Biochemist: The target is an OmpA-like domain-containing protein from an Ignavibacteriota bacterium, possibly just one domain of it: MYVVGHTDMTGGFEYNVGLSLKRAHAVVKALVNEYDIVAERLAGKGAGPLCPVGSNKNENGRKLNRRVELVEM

The starting binder is an antibody Fv: VH: QVQLQQPGTELVNPGASLKMSCKTSGYTFTDYFIHWVKQTPGQGLEWIGAIDPDEGFISYSQKFKGKATLTTDTSSSTAYMQLSSLTSEDSAVYYCARFYSKDGDYWGQGTSVTVSS VL: QIVLTQSPSSLAVSVGEKVTLSCKSSQSPPVIFRGLHRRAWYQQKSGRSPKLLLHWTSNRASGVPDRFTGSGSGTDFTLTISSVKAEDLAVYYCQQRDLLDLTFGGGTKLEIK

Where do they meet?

Structural biologist: Mainly along the target's helix from R23 to Y35. The heavy chain covers A26, K29, A30 and N33, the light chain covers V27, L31, Y35 and the strand residues V68 and L70, and both reach E34. All structures and binding outcomes here are computed predictions, with no experimental measurement behind them. Binder residues are labelled heavy or light, and the rest belong to the target. Numbering runs sequentially along each chain.

Biochemist: The first step is light R97K in CDR-L3. The arginine lies against E34 and Y35 and forms a salt bridge with E34. What does lysine do?

Structural biologist: Expected affinity is about the same, so the starting design remains the template, the best so far on which each step builds. Lysine keeps the salt bridge and the Y35 contact, which apparently suffices in this setting.

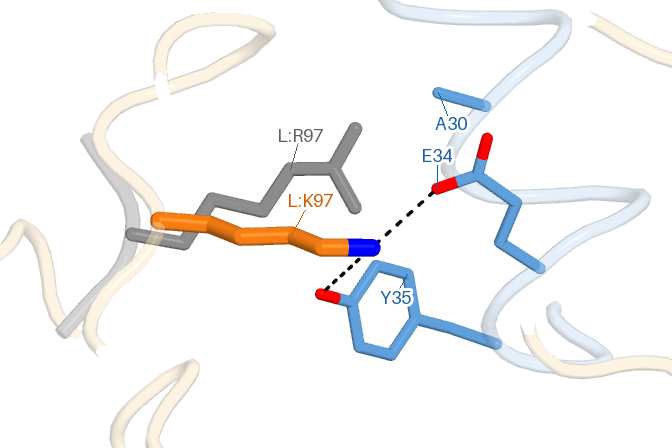
Light R97K near A30, E34 and Y35, with the old side chain gray, the new one orange and target residues blue. The close-ups each come from a single predicted structure, whose polar contacts are dashed; the text follows the consensus of the predictions, so the two can differ.

Biochemist: What about light R38S in CDR-L1, where the arginine rests on L31 and Y35?

Structural biologist: That substitution is expected to enhance affinity, and it enters the template. Serine keeps Y35 and gives up L31. A long, charged side chain may be costly to accommodate beside this largely hydrophobic patch.

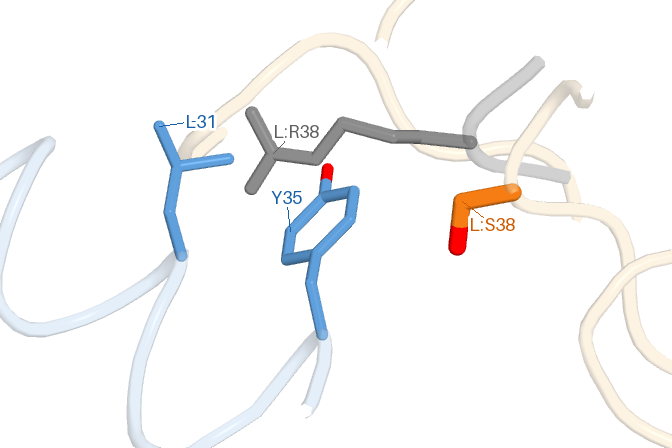
Light R38S beside target L31 and Y35.

Biochemist: Heavy F99 in CDR-H3 only grazes N33 and E34. How does heavy F99N fare?

Structural biologist: It is expected to reduce affinity sharply. No reliable pose emerges, so I cannot describe new contacts. The old ones are too slight to explain the loss, but the ring might support the shape of the loop.

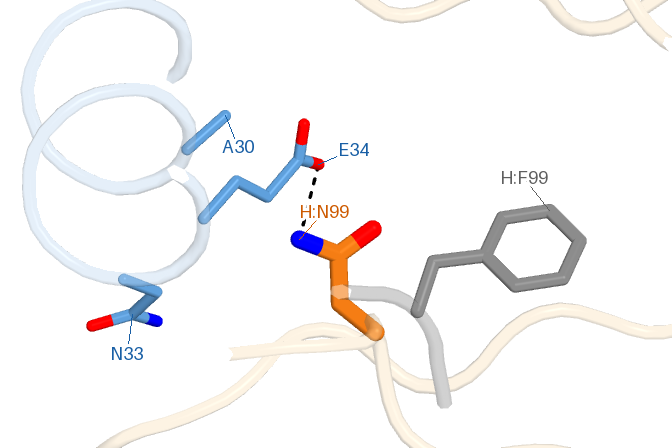
Heavy F99N near target A30, N33 and E34.

Biochemist: Suppose heavy F99P replaces that ring while light R97M replaces the arginine on E34 and Y35?

Structural biologist: A large reduction in affinity is expected, again with the binder's placement uncertain. Proline restricts the backbone and methionine cannot form a salt bridge, so either could be responsible.

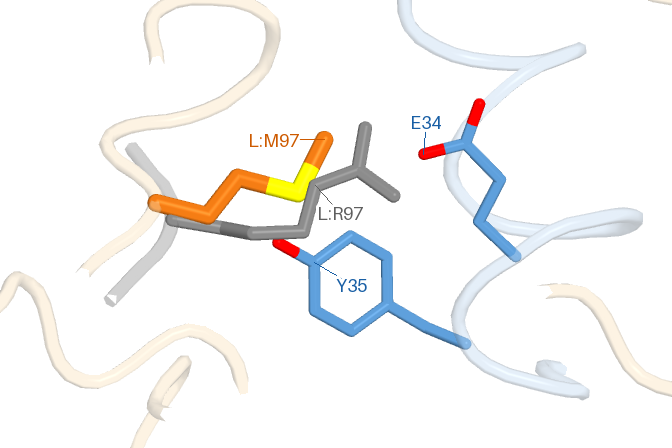
Light R97M with target E34 and Y35.

Biochemist: Next come light L99N and L100Y in CDR-L3. In this template both leucines touch V27, and light L99 also meets V68 and L70 and has a backbone hydrogen bond with Y35.

Structural biologist: Together they are expected to reduce affinity greatly, and the pose is too doubtful to read. Asparagine may be too polar for that hydrophobic surface, or tyrosine too bulky against the helix.

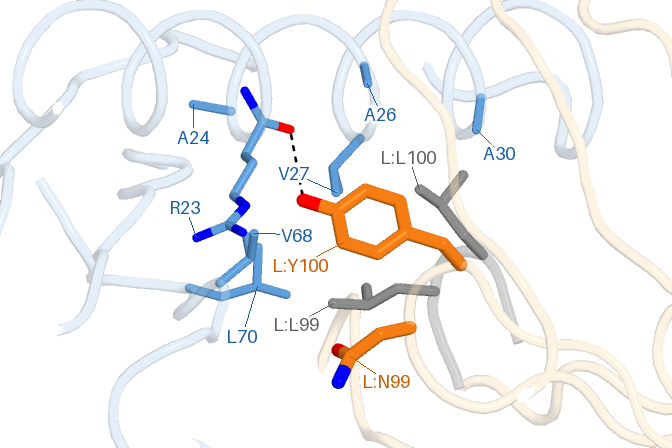
Light L99N and L100Y among target residues including A26, V27, V68 and L70.

Biochemist: And heavy D52V with F57I in CDR-H2? The aspartate makes a salt bridge with K29, and the phenylalanine lies over R23 and A26.

Structural biologist: This pair is expected to reduce affinity. The pose shifts, with valine against A26 and A30 and isoleucine finding no lasting contact. Heavy D31 picks up a salt bridge to K29, but heavy T30 and heavy F33 both lose hold of that lysine. The rearrangement probably compensates only partly for the missing charge and ring.

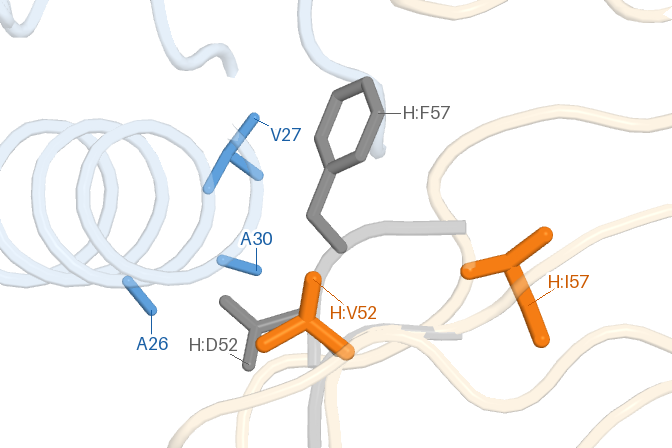
Heavy D52V and F57I near target A26, V27 and A30, with the old binder laid onto the new pose.

Biochemist: Heavy K102 in CDR-H3 only brushes D36 in the template. What happens with heavy K102R plus light R97K, at the position facing E34 and Y35?

Structural biologist: Reduced affinity is expected. The new arginine forms a salt bridge with D36, and the lysine retains both the E34 bridge and the Y35 contact. These contacts do not explain the decline, and they show that an added salt bridge guarantees little.

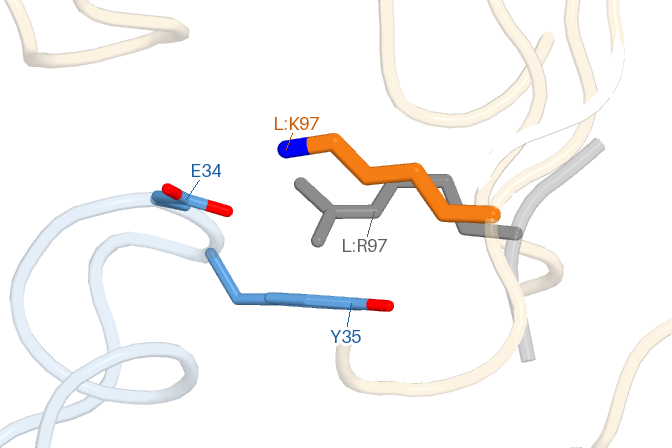
Light R97K beside target E34 and Y35.

Biochemist: How about heavy Y32H in CDR-H1 with heavy Y100R in CDR-H3? The first tyrosine sits against N33, and the second skims N33 and E34.

Structural biologist: The combination is expected to enhance affinity, so both join light R38S in the template. Histidine keeps the N33 contact, while arginine lies at the fringe of N33 and D36. Positive charge near the acidic E34 and D36 could help, though neither substitution can be credited alone.

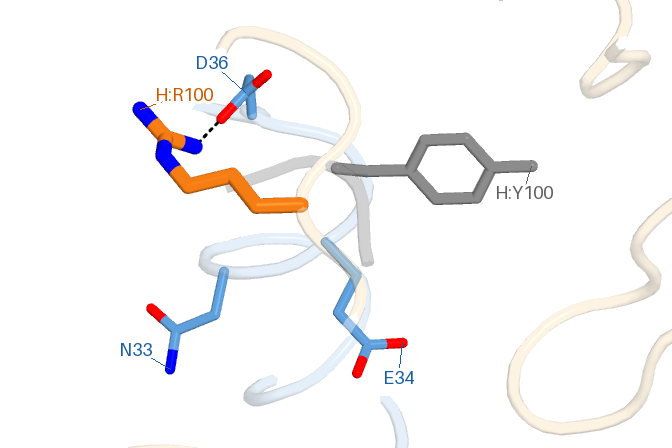
Heavy Y100R near target N33, E34 and D36.

Biochemist: On this template, light R97 still pairs with E34 and touches Y35. What does light R97K do by itself here?

Structural biologist: This time it is expected to reduce affinity. Lysine stays on Y35 but loses the salt bridge, and light F33 comes away from I37. Arginine's longer reach and broader charged group may hold E34 more dependably, with lysine adequate only in some settings.

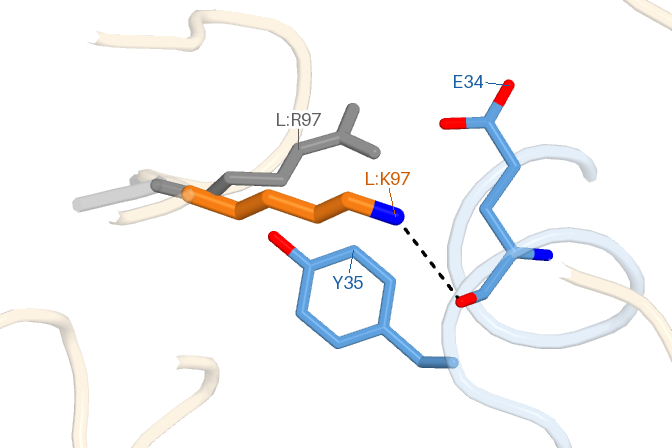
Light R97K facing target E34 and Y35.

Biochemist: Heavy F57 now covers K22, R23 and A26, while light L99 sits on V27 and V68 and keeps its backbone bond with Y35. What follows from heavy F57Q and light L99D?

Structural biologist: Expected affinity falls steeply. Glutamine retains only A26, and aspartate hardly reaches the two valines. In CDR-L1, light I32 loses Y35, and light F33 loses I37 and R41. Less hydrophobic coverage, together with a charge beside the valines, is a plausible cause.

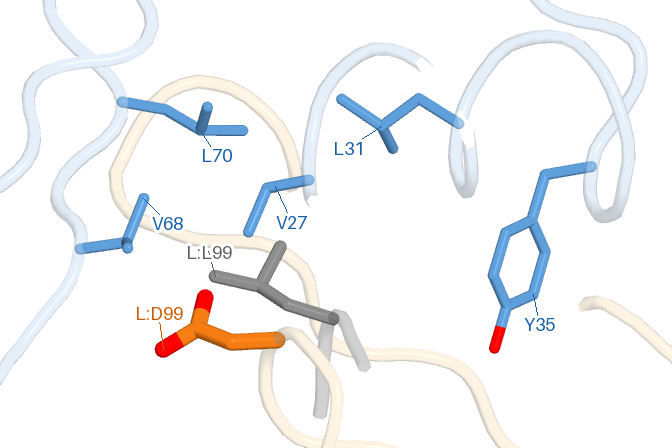
Light L99D among target V27, L31, Y35, V68 and L70.

Biochemist: Take heavy D54Y in CDR-H2 with heavy R100Y. The aspartate has only marginal contact with K29, as the arginine does with N33 and D36.

Structural biologist: That step is expected to reduce affinity substantially. Both tyrosines remain peripheral, heavy Y54 by K29 and heavy Y100 by N33 and E34, so direct contacts explain little. Each substitution removes a charge complementary to the nearby target surface, which might matter even at a distance.

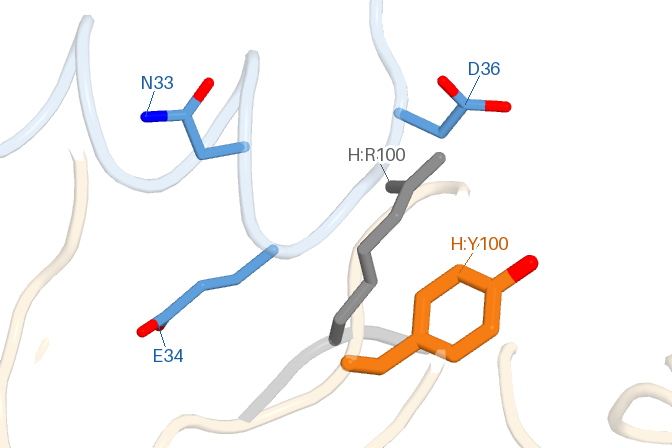
Heavy R100Y near target N33, E34 and D36.

Biochemist: Heavy S101 in CDR-H3 just reaches D36. What is the effect of heavy S101T?

Structural biologist: It is expected to leave affinity essentially unchanged, and the template keeps serine. Threonine makes no consistent target contact, suggesting that the slight touch on D36 contributes little.

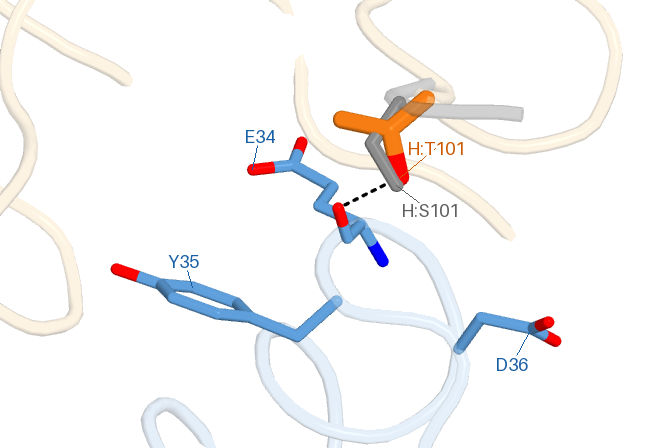
Heavy S101T near target E34, Y35 and D36.

Biochemist: What does heavy F99R do, given that the phenylalanine sits at the edge of N33 and E34?

Structural biologist: A much reduced affinity is expected, although arginine does lie against E34. Asparagine and arginine each fare badly alone, as does proline in a pair. I infer that this position needs a hydrophobic ring, perhaps to organize the antibody's own binding surface.

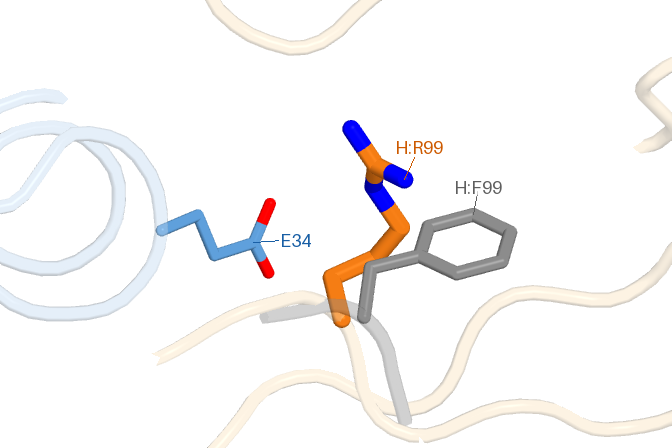
Heavy F99R beside target E34.

Biochemist: Now light R97K comes with its neighbour, light D98S. The arginine holds E34 and Y35, while the aspartate scarcely meets Y35.

Structural biologist: They are expected to reduce affinity markedly. Lysine bridges to E34 and has a backbone hydrogen bond with Y35, and serine stays marginal. Light F33 gains L70 but loses I37, light I32 loses Y35, and heavy H35 no longer packs against E34. The cost may lie in these surrounding changes, and I cannot pin it on the serine alone.

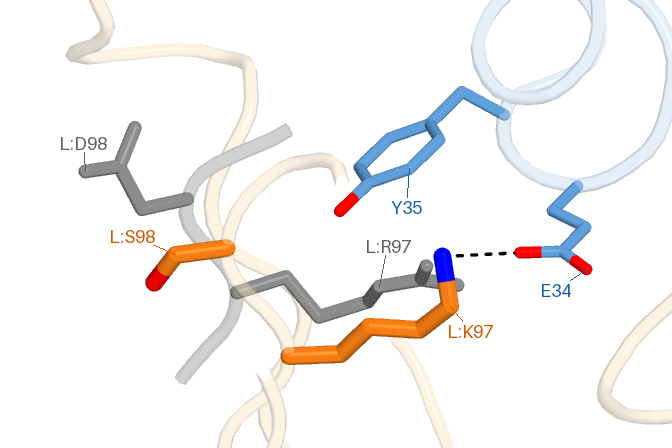
Light R97K and D98S with target E34 and Y35.

Biochemist: What about heavy D52N with light L100F? The aspartate pairs with K29, and the leucine rests on A26 and V27.

Structural biologist: Here the expectation is a severe reduction in affinity. Asparagine still touches K29, with a hydrogen bond replacing the salt bridge. Phenylalanine adds A30 to the leucine's contacts, but light I32, light F33 and light L99 lose Y35, R41 and V68, respectively. The lost charge could matter, and the larger ring may displace the light chain's loops.

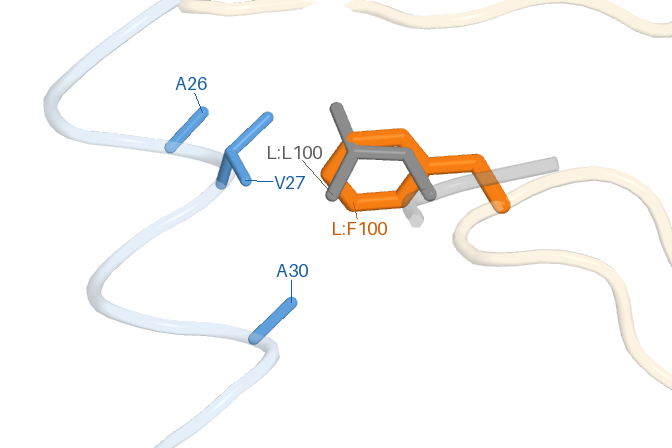
Light L100F against target A26, V27 and A30.

Biochemist: And if that leucine on A26 and V27 changes alone, through light L100M?

Structural biologist: Methionine is expected to reduce affinity. It keeps V27 but trades A26 for A30. Leucine's compact, branched shape seems to suit this spot, which also fits the results for the pairs containing tyrosine or phenylalanine.

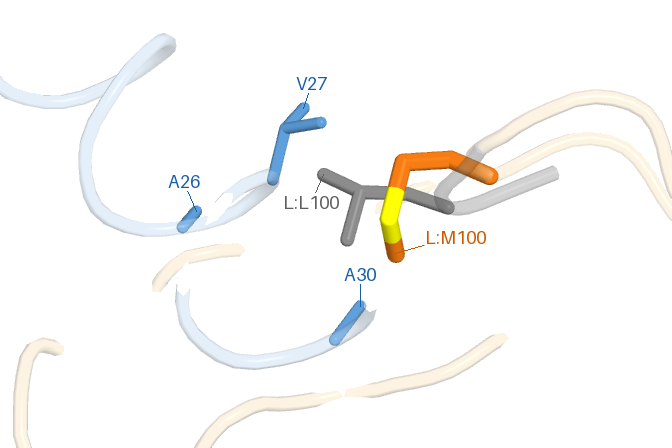
Light L100M beside target A26, V27 and A30.

Biochemist: Heavy F33 in CDR-H1 lies across A26, K29 and A30. How does heavy F33I turn out?

Structural biologist: Enhanced affinity is expected, and the template takes it up. Isoleucine keeps A26 and K29 and lets go of A30, while heavy D52 gains contact with A26 and heavy E55 with K22. The smaller side chain probably lets CDR-H2 settle closer to the helix.

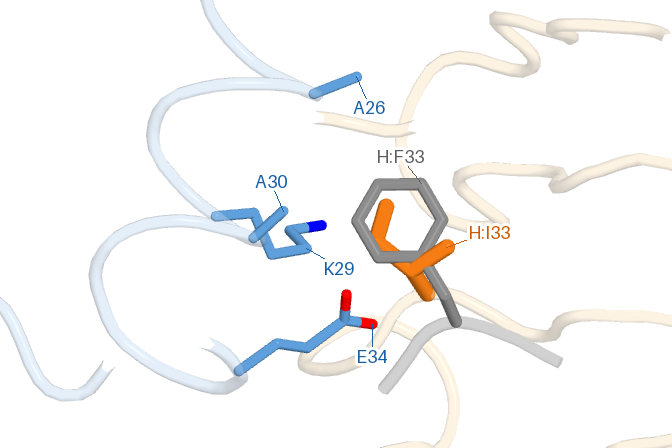
Heavy F33I near target A26, K29, A30 and E34.

Biochemist: Which design is best overall?

Structural biologist: The one carrying light R38S and heavy Y32H, F33I and Y100R: VH: QVQLQQPGTELVNPGASLKMSCKTSGYTFTDHIIHWVKQTPGQGLEWIGAIDPDEGFISYSQKFKGKATLTTDTSSSTAYMQLSSLTSEDSAVYYCARFRSKDGDYWGQGTSVTVSS VL: QIVLTQSPSSLAVSVGEKVTLSCKSSQSPPVIFRGLHSRAWYQQKSGRSPKLLLHWTSNRASGVPDRFTGSGSGTDFTLTISSVKAEDLAVYYCQQRDLLDLTFGGGTKLEIK

Together these substitutions are expected to enhance affinity greatly over the start, and the interface is predicted with confidence. In it, heavy R100 forms a salt bridge with D36 and a hydrogen bond to the backbone of E34. Heavy D54 joins heavy D52 in pairing with K29, and heavy E55 hydrogen bonds to H25.

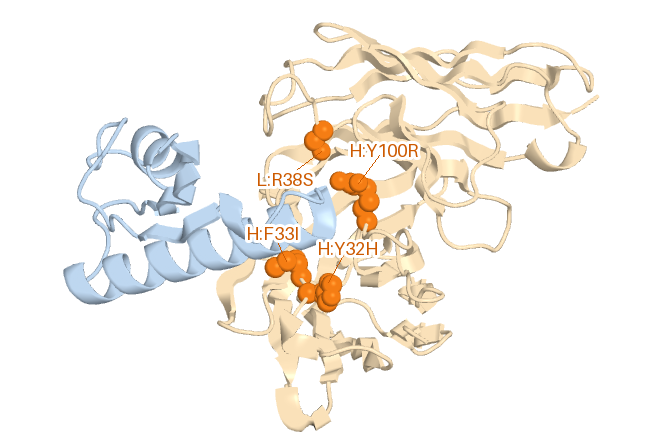
The whole final complex, with the target pale blue, the binder pale orange and side chains that differ from the start as orange spheres.

Biochemist: So what does this target want from a binder?

Structural biologist: The predictions favor complementary charges along the helix: aspartates at heavy 52 and 54 for K29, arginine at light 97 for E34, and arginine at heavy 100 near D36. The evidence for those heavy positions comes from paired substitutions. Heavy T30, D31 and H35 supply hydrogen bonds to K29, N33 and E34, respectively.

They also favor hydrophobic side chains of suitable size: leucines at light 99 and 100 over V68, V27 and A26, phenylalanine at heavy 57 along L19 to A26, and phenylalanine at heavy 99 despite its modest contact. Smaller residues are preferred at heavy 33 and light 38, where isoleucine and serine improve predicted affinity while touching less of the target themselves.

The changes to avoid, on these predictions, are polar replacements for those leucines and phenylalanines, a bulkier or more flexible residue at light 100, loss of the charges facing K29, and lysine as a stand-in for arginine at light 97.